Client: The target is a thiol-disulfide isomerase and thioredoxin from Aeropyrum camini: MDGRMTKIVTAKDVKDVLRELDSSKKVVIDFWSPYCKPCEIIDKILLQLIESGECKDMTIIKVNAVETPEAILTFSVLGLPTLILYEDGKEKARFYGAKDVEEIKEMLKC

The starting design is a 72-residue minibinder: SFFFNFNIKKMSYEEFKKVLILFIKELAREAIEAGEADEKVLERLKQVAKIIKENPEALREAYKKAKAAANQ

Co-folded model of the target and the binder:
């Protein structure tokens, strides 16, 4: 039961993200910055989906693009917000820009 | 924040490089304007921009990844 919880992790560098991709089955990479207003909306939706129980058994890795700009190149991020879904170490989807709750649920296979 | 209206599927390598550099510059500009840019943050952003400009191998890998993602 406890292993079916979604966890939220903050990356300190790009190696944290790569390490999690190697060790976790389902990972959502959430690229944001403090200066990105639409990022706040995406983050609230993600939290809502976790708290409601609609999105389970995943790791959400938050990457502050200002603090960890090497991840921008590593993951080919062209703007914010950006969400990238990985399953079994392979990229399955990515979204750029503002999305509503139903679009995020569908992307994350919730 | 910085939004793209580019079609990634039709983005050339040179356009990709330009967009990436512009995105890095925008992050630096926003941090400076907020009064929250410290020397370490700005130096790391400058280093990433330098890699984009001077390391074609790393940039081509990033470009291939972006194109592959857009085609899925």
């Amino acid at each position: 039961m406890d292993g079916r919880m979604t966890k939220i992790v903050t990356a300190k560098d790009v190696k944290d993200v790569l390490r999690e991709l190697d060790s976790s089955k389902k990972v959502v990479i959430d690229f944001w910055s403090p200066y990105c207003k639409p990022c706040e909306i995406i983050d609230k939706i993600l939290l809502q989906l976790i708290e409601s129980g609609e999105c389970k058994d995943m790791t959400i890795i938050k990457v502050n693009a200002v603090e960890t700009p090497e991840a921008i190149l590593t993951f080919s991020v062209l703007g914010l917000p950006t969400l990238i879904l990985y399953e079994d170490g392979k990229e399955k989807a990515r979204f750029y820009g503002a999305k509503d709750v139903e679009e995020i649920k569908e992307m994350l296979k919730c | 924040s910085f939004f793209f209206n580019f079609n990634i599927k039709k983005m050339s390598y040179e356009e990709f490089k330009k967009v990436l550099i512009l995105f890095i510059k925008e992050l630096a500009r926003e941090a400076i304007e907020a009064g929250e840019a410290d020397e370490k943050v700005l130096e790391r952003l400058k280093q990433v921009a330098k890699i984009i400009k001077e390391n074609p191998e790393a940039l081509r890998e990033a470009y291939k990844k972006a194109k592959a993602a857009a085609n899925q």

Where do they meet?

Consultant: The binder's opening loop and helix 1 cover a largely hydrophobic target surface around Ile72, Leu78 and Leu80, reaching to Val66 and Tyr35. Helix 2 crosses target Pro69 and Glu70, and helix 3 runs past target Ser76 toward Arg94. All structures here are modelled, and the effects on binding are predicted from them rather than measured.

Client: What does A62V do?

Consultant: It gives a poorer predicted binder. Ala62, in binder helix 3, hydrogen-bonds through its backbone to target Ser76. Valine rests against target Leu73 instead, and the distant bond from binder Glu36 to target Tyr35 also disappears. The branched side chain may alter how the helix sits.

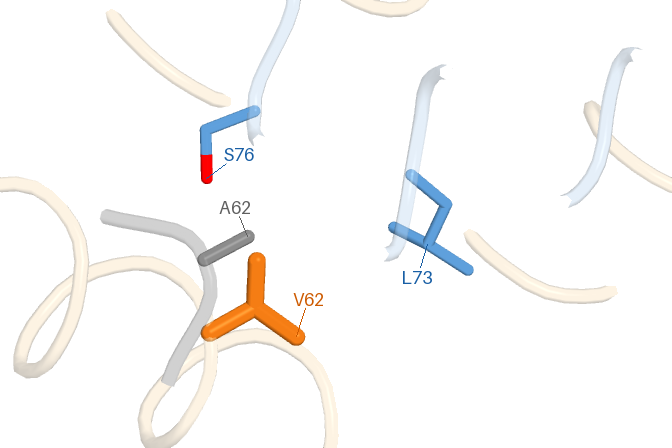
A62V beside target Leu73 and Ser76, with the old side chain gray, the new one orange and target residues blue. In every panel, a dashed line is a polar contact in that particular model; only those that persist from model to model count as bonds in the text.

Client: What about L45R, in helix 2?

Consultant: That is computed to be strongly unfavorable. Binder Leu45 lies against target Pro69, and with arginine the binder cannot be placed reliably. A charged group probably suits the nonpolar proline ring much less well than leucine does.

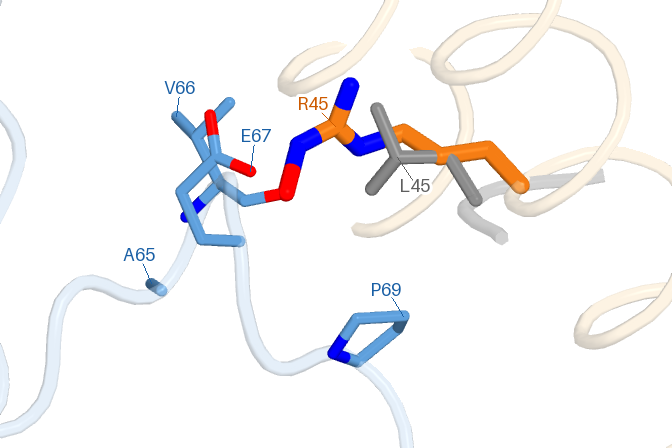
L45R with target Ala65, Val66, Glu67 and Pro69.

Client: And E30Y+R44H+Y63N+Q72N?

Consultant: This variant is a far poorer predicted binder, with no dependable pose. Binder Arg44 normally bonds to the target's Glu67 backbone, lies on Pro69 and forms a salt bridge with Glu70. Shorter, mostly neutral histidine is unlikely to do all that. However, binder Glu30 also touches target Tyr35, and binder Tyr63 and Gln72 graze the target, so no single mutation can be blamed.

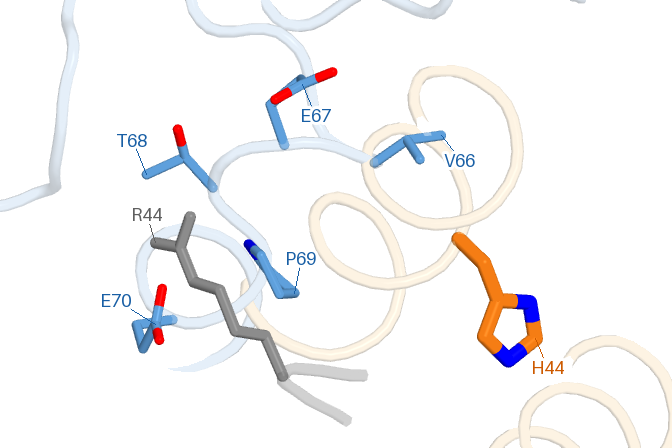
R44H near target Glu67, Pro69 and Glu70, with the variant laid onto the earlier design's pose.

Client: How does V19D+L27V+E36D+A58L fare?

Consultant: It is computed to be very unfavorable. In binder helix 1, Asp19 only brushes target Leu78, which valine covers, and Val27 keeps target Val66 but loses Ala65. Binder Asp36 still bonds to target Tyr35, and position 58 remains marginal, while the opening loop loses contacts with target Cys36, Leu78 and Tyr96. Reduced hydrophobic coverage is a plausible cause, though the effects are entangled.

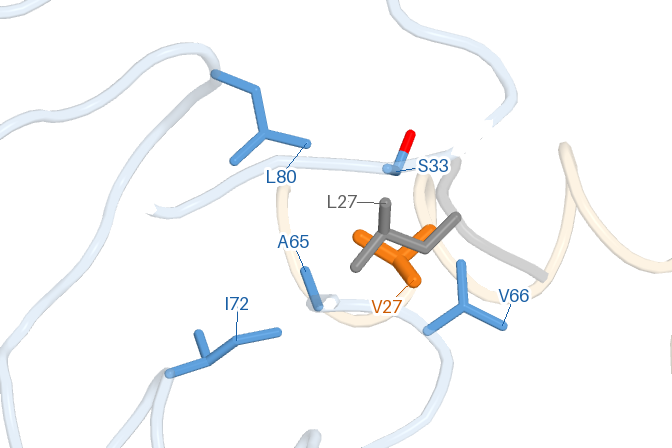
L27V among target Ala65, Val66, Ile72 and Leu80.

Client: What happens with L27I alone?

Consultant: The result is a much poorer predicted binder. Like valine, binder Ile27 touches target Val66 but misses Ala65. Isoleucine matches leucine in size and is similarly hydrophobic, but it branches closer to the backbone, so shape appears to matter here.

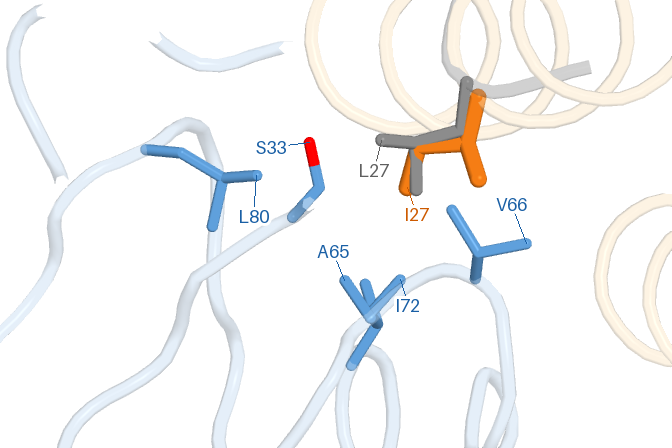
L27I among target Ala65, Val66, Ile72 and Leu80.

Client: And F16E, earlier in that helix?

Consultant: It is computed to be highly unfavorable. The ring of binder Phe16 covers target Ser76 and Leu78, whereas the glutamate variant has no trustworthy placement. Removing a broad nonpolar face and putting a charge beside leucine probably both cost something.

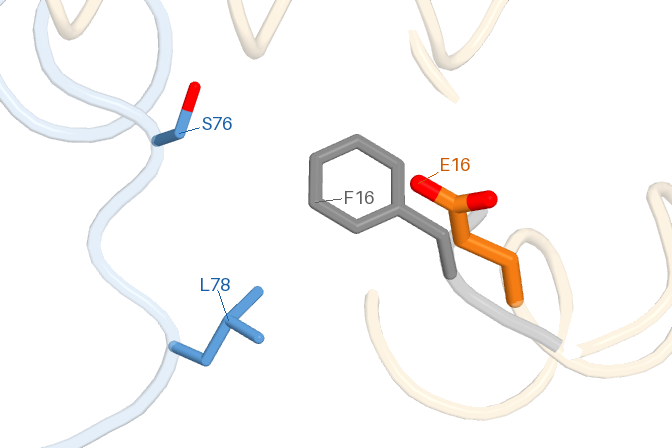
F16E beside target Ser76 and Leu78, with the variant superimposed on the earlier design's pose.

Client: What does V41Y do in helix 2?

Consultant: It makes a poorer predicted binder. Tyrosine contacts target Val66 just as valine does, but binder Met11 leaves target Leu78, and binder Glu36 loses its bond to target Tyr35. Accommodating the large ring may shift the binder.

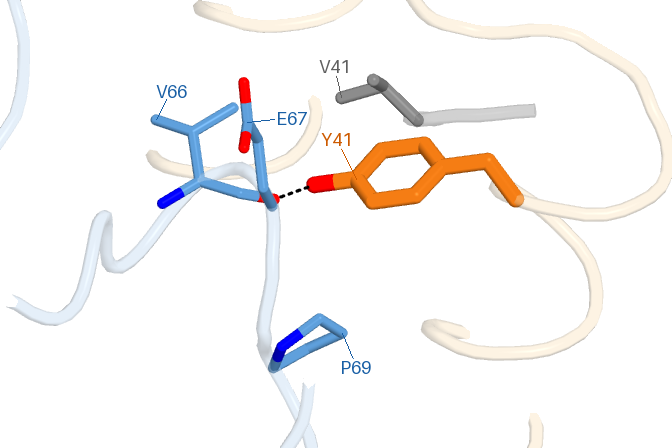
V41Y with target Val66, Glu67 and Pro69.

Client: How about A49E, in the same helix?

Consultant: This mutation is computed to be favorable, so the variant replaces the starting design as the incumbent. Neither alanine nor glutamate holds a steady target contact there. Binder Glu36 now also leans against target Tyr35, but the contacts do not clearly explain the gain.

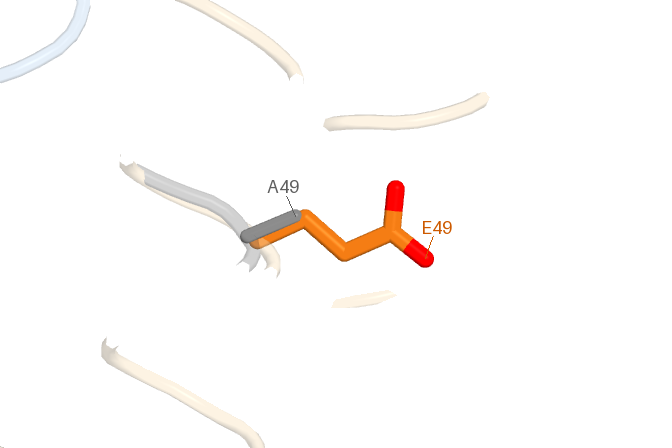
A49E, with no target residue near enough to draw.

Client: What does V41T do on that background?

Consultant: It yields a better predicted binder and joins A49E in the incumbent. Here binder Val41 only skims target Val66 and Glu67, whereas threonine sits against Val66 and hydrogen-bonds to Glu67. Unlike tyrosine, it adds a hydroxyl at roughly valine's size, which may suit this partly polar spot. The gain comes despite lost packing between binder Phe3 and target Gly97, and between binder Glu36 and target Tyr35.

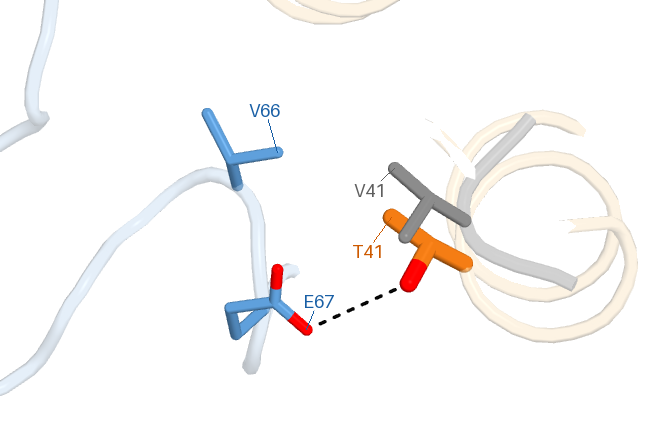
V41T beside target Val66 and Glu67.

Client: And A62V on this incumbent?

Consultant: Again it is computed to be unfavorable. The backbone bond to target Ser76 gives way to contact with Leu73, and this time binder Ile8 comes away from target Leu78 and Tyr96. The new hydrophobic contact apparently fails to repay the disturbance.

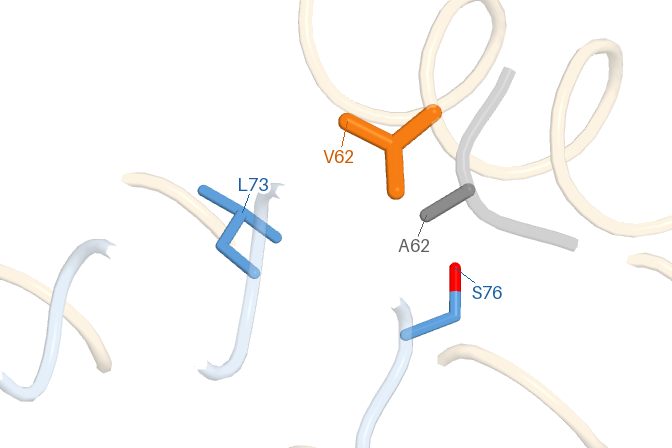
A62V with target Leu73 and Ser76.

Client: What about F6Y+L20K+I21L+A62V?

Consultant: That combination is a far poorer predicted binder, and its pose is uncertain. Binder Leu20 normally rests on target Leu78, so lysine brings charge to a hydrophobic contact. Binder Phe6 only grazes target Tyr96, and binder Ile21 has no consistent partner. Lysine is a reasonable suspect, but A62V carries its own penalty.

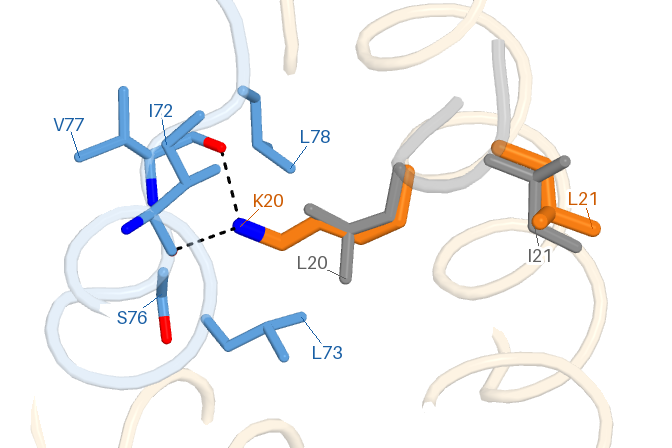
L20K+I21L near target Ile72, Leu73, Val77 and Leu78.

Client: How does E30Q compare?

Consultant: It is computed to be about neutral, and the incumbent stays. Glutamate and glutamine both lie against target Tyr35 from binder helix 1, which suggests that this contact does not need the negative charge.

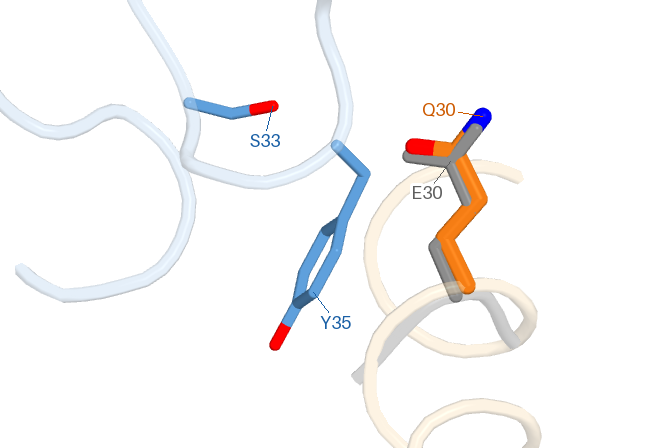
E30Q beside target Ser33 and Tyr35.

Client: And F4L+F23Y+A31Q+R44S?

Consultant: Together they are computed to be strongly unfavorable, leaving no reliable pose. Binder Phe23 nestles among target Ile72, Val77, Leu78, Gly79 and Leu80, where an added hydroxyl might be buried without a partner. Serine at binder position 44 cannot keep the salt bridge to target Glu70. The other mutations alter binder Phe4 against target Tyr96 and binder Ala31 against target Tyr35, so the cause remains unresolved.

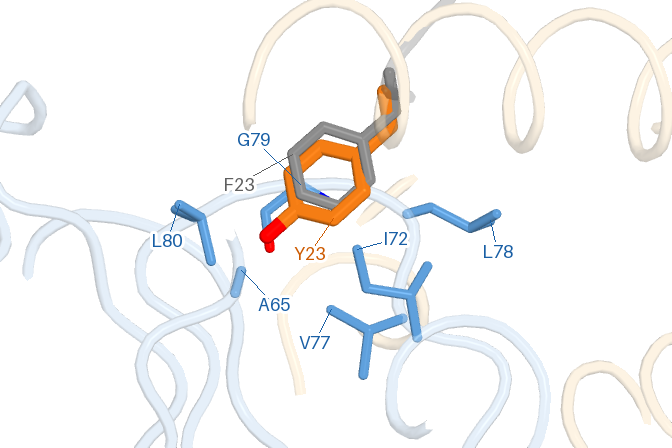
F23Y among target Ile72, Val77, Leu78 and Leu80, with the variant laid onto the earlier design's pose.

Client: What comes of I8V+E30Q+E61K+K65R?

Consultant: The variant is a better predicted binder, and all four mutations enter the incumbent. In binder helix 3, Lys65 only brushes target Thr74 and Ser76. Arginine bonds to the target's Thr74 backbone and to Tyr86, while lying along Phe75 and Ser76. Binder Gln72 also gains packing and a hydrogen bond with target Glu91. Meanwhile, binder Val8 and Met11 draw back from target Leu78, binder Gln30 stays on target Tyr35, and binder Lys61 has no steady contact. Arginine's broad, hydrogen-donating head is a likely contributor, but no variant isolates it.

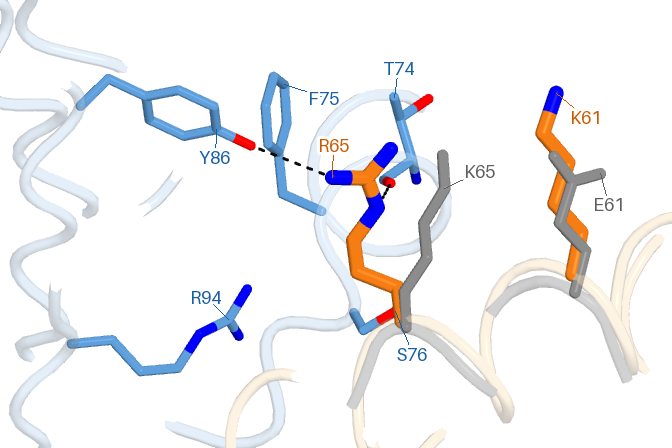
K65R+E61K with target Thr74, Phe75, Ser76 and Tyr86.

Client: With those in place, what does A62V do?

Consultant: It produces a much poorer predicted binder. Valine now keeps the backbone bond to target Ser76 and touches both Leu73 and Ser76, so losing that bond cannot be the whole explanation. Binder Arg65 loses target Phe75 and Tyr86, and binder Ala69 loses target Arg94. Across these backgrounds, the extra bulk seems to disrupt contacts elsewhere.

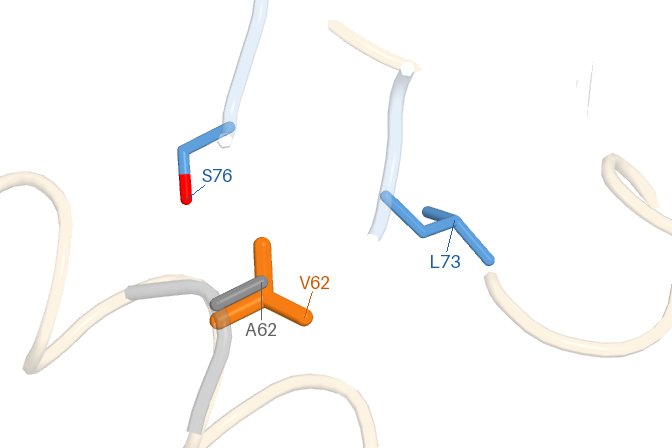
A62V next to target Leu73 and Ser76.

Client: What about L20A, in helix 1?

Consultant: It is computed to be very unfavorable. Binder Leu20 lightly touches target Ile72, Leu73, Val77 and Leu78, while alanine just reaches Leu78. Binder Val48 gains target Leu73, but binder Phe16, Ala31 and Arg65 lose target Ser76, Tyr35 and Tyr86, respectively. Leucine may fill space that supports the wider interface, even though its own contacts are light.

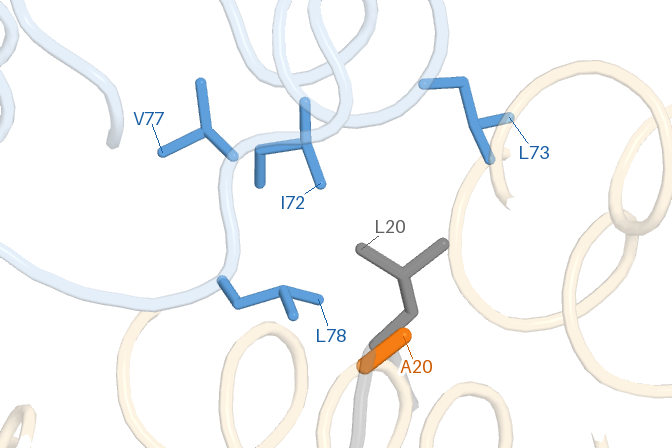
L20A near target Ile72, Leu73, Val77 and Leu78.

Client: And F6Y+L45Y+R65G+Q72Y?

Consultant: This is a far poorer predicted binder. Glycine erases the contacts of binder Arg65 and may loosen helix 3. Binder Tyr72 touches target Ala93 but lacks glutamine's bonds to Glu91 and the Ala93 backbone, and binder Tyr6 leaves target Leu78. Binder Tyr45 keeps target Pro69 and adds a bond to the Val66 backbone. The losses seem to outweigh the new contacts, though each mutation's share is unknown.

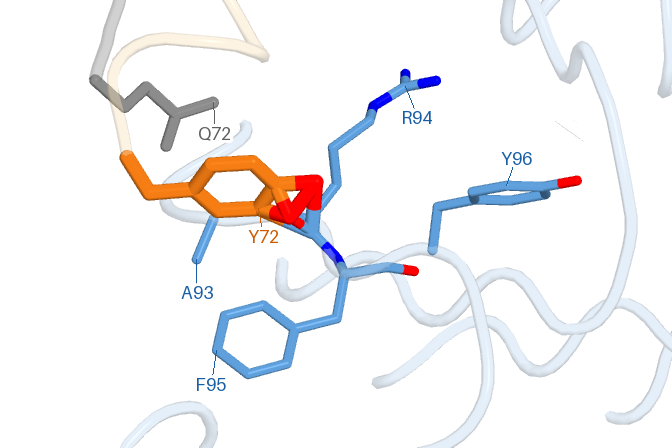
Q72Y near target Ala93, Arg94, Phe95 and Tyr96, with the old binder laid onto the new pose.

Client: What does D38S do?

Consultant: Predicted binding is essentially unchanged, so the incumbent stays. The position lies in the loop between binder helices 1 and 2, where neither side chain steadily engages the target.

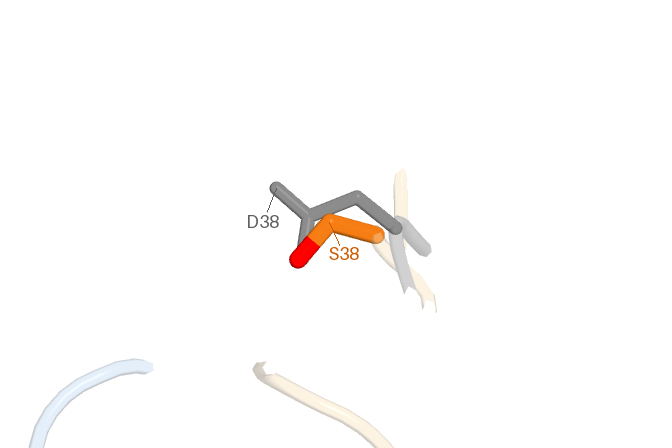
D38S, with no target residue close enough to show.

Client: Which design is best overall?

Consultant: The one carrying I8V+E30Q+V41T+A49E+E61K+K65R is a far better predicted binder than the start, with a confidently modelled interface. Its sequence is: SFFFNFNVKKMSYEEFKKVLILFIKELARQAIEAGEADEKTLERLKQVEKIIKENPEALRKAYKRAKAAANQ

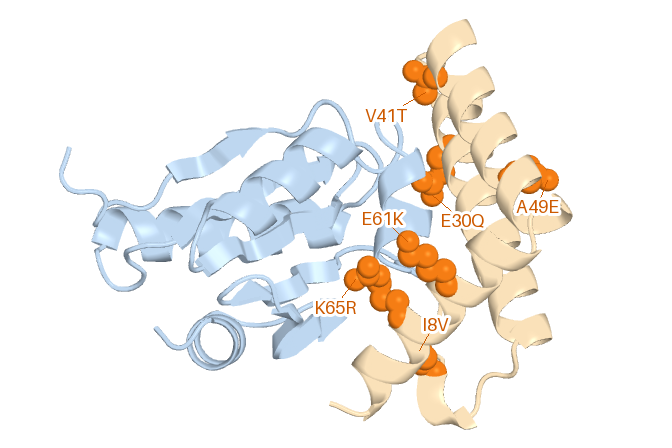
The whole final complex, with the target pale blue, the binder pale orange and side chains that differ from the start as orange spheres.

Client: So what does this target want from a binder?

Consultant: The predictions favor a hydrophobic center. Binder Phe16, Val19 and Phe23 cover the region around target Leu78, with the bulk of binder Leu20 alongside. Binder Leu27 has the shape to reach both target Ala65 and Val66, and binder Leu45 covers target Pro69.

Around that center, they favor polar side chains: binder Arg44 at target Glu67 and Glu70, binder Arg65 at target Thr74 and Tyr86, and binder Gln72 at target Glu91 and Ala93, although the evidence for these comes from combined mutations. Small, polar threonine is preferred at binder position 41, even though its bond to target Glu67 does not persist in the final model. Glutamate is preferred at 49, for unclear reasons.

They argue against charge at binder positions 16 and 45, isoleucine at 27, alanine at 20 and a large ring at 41. At 62, close against target Ser76, they consistently favor small alanine over valine.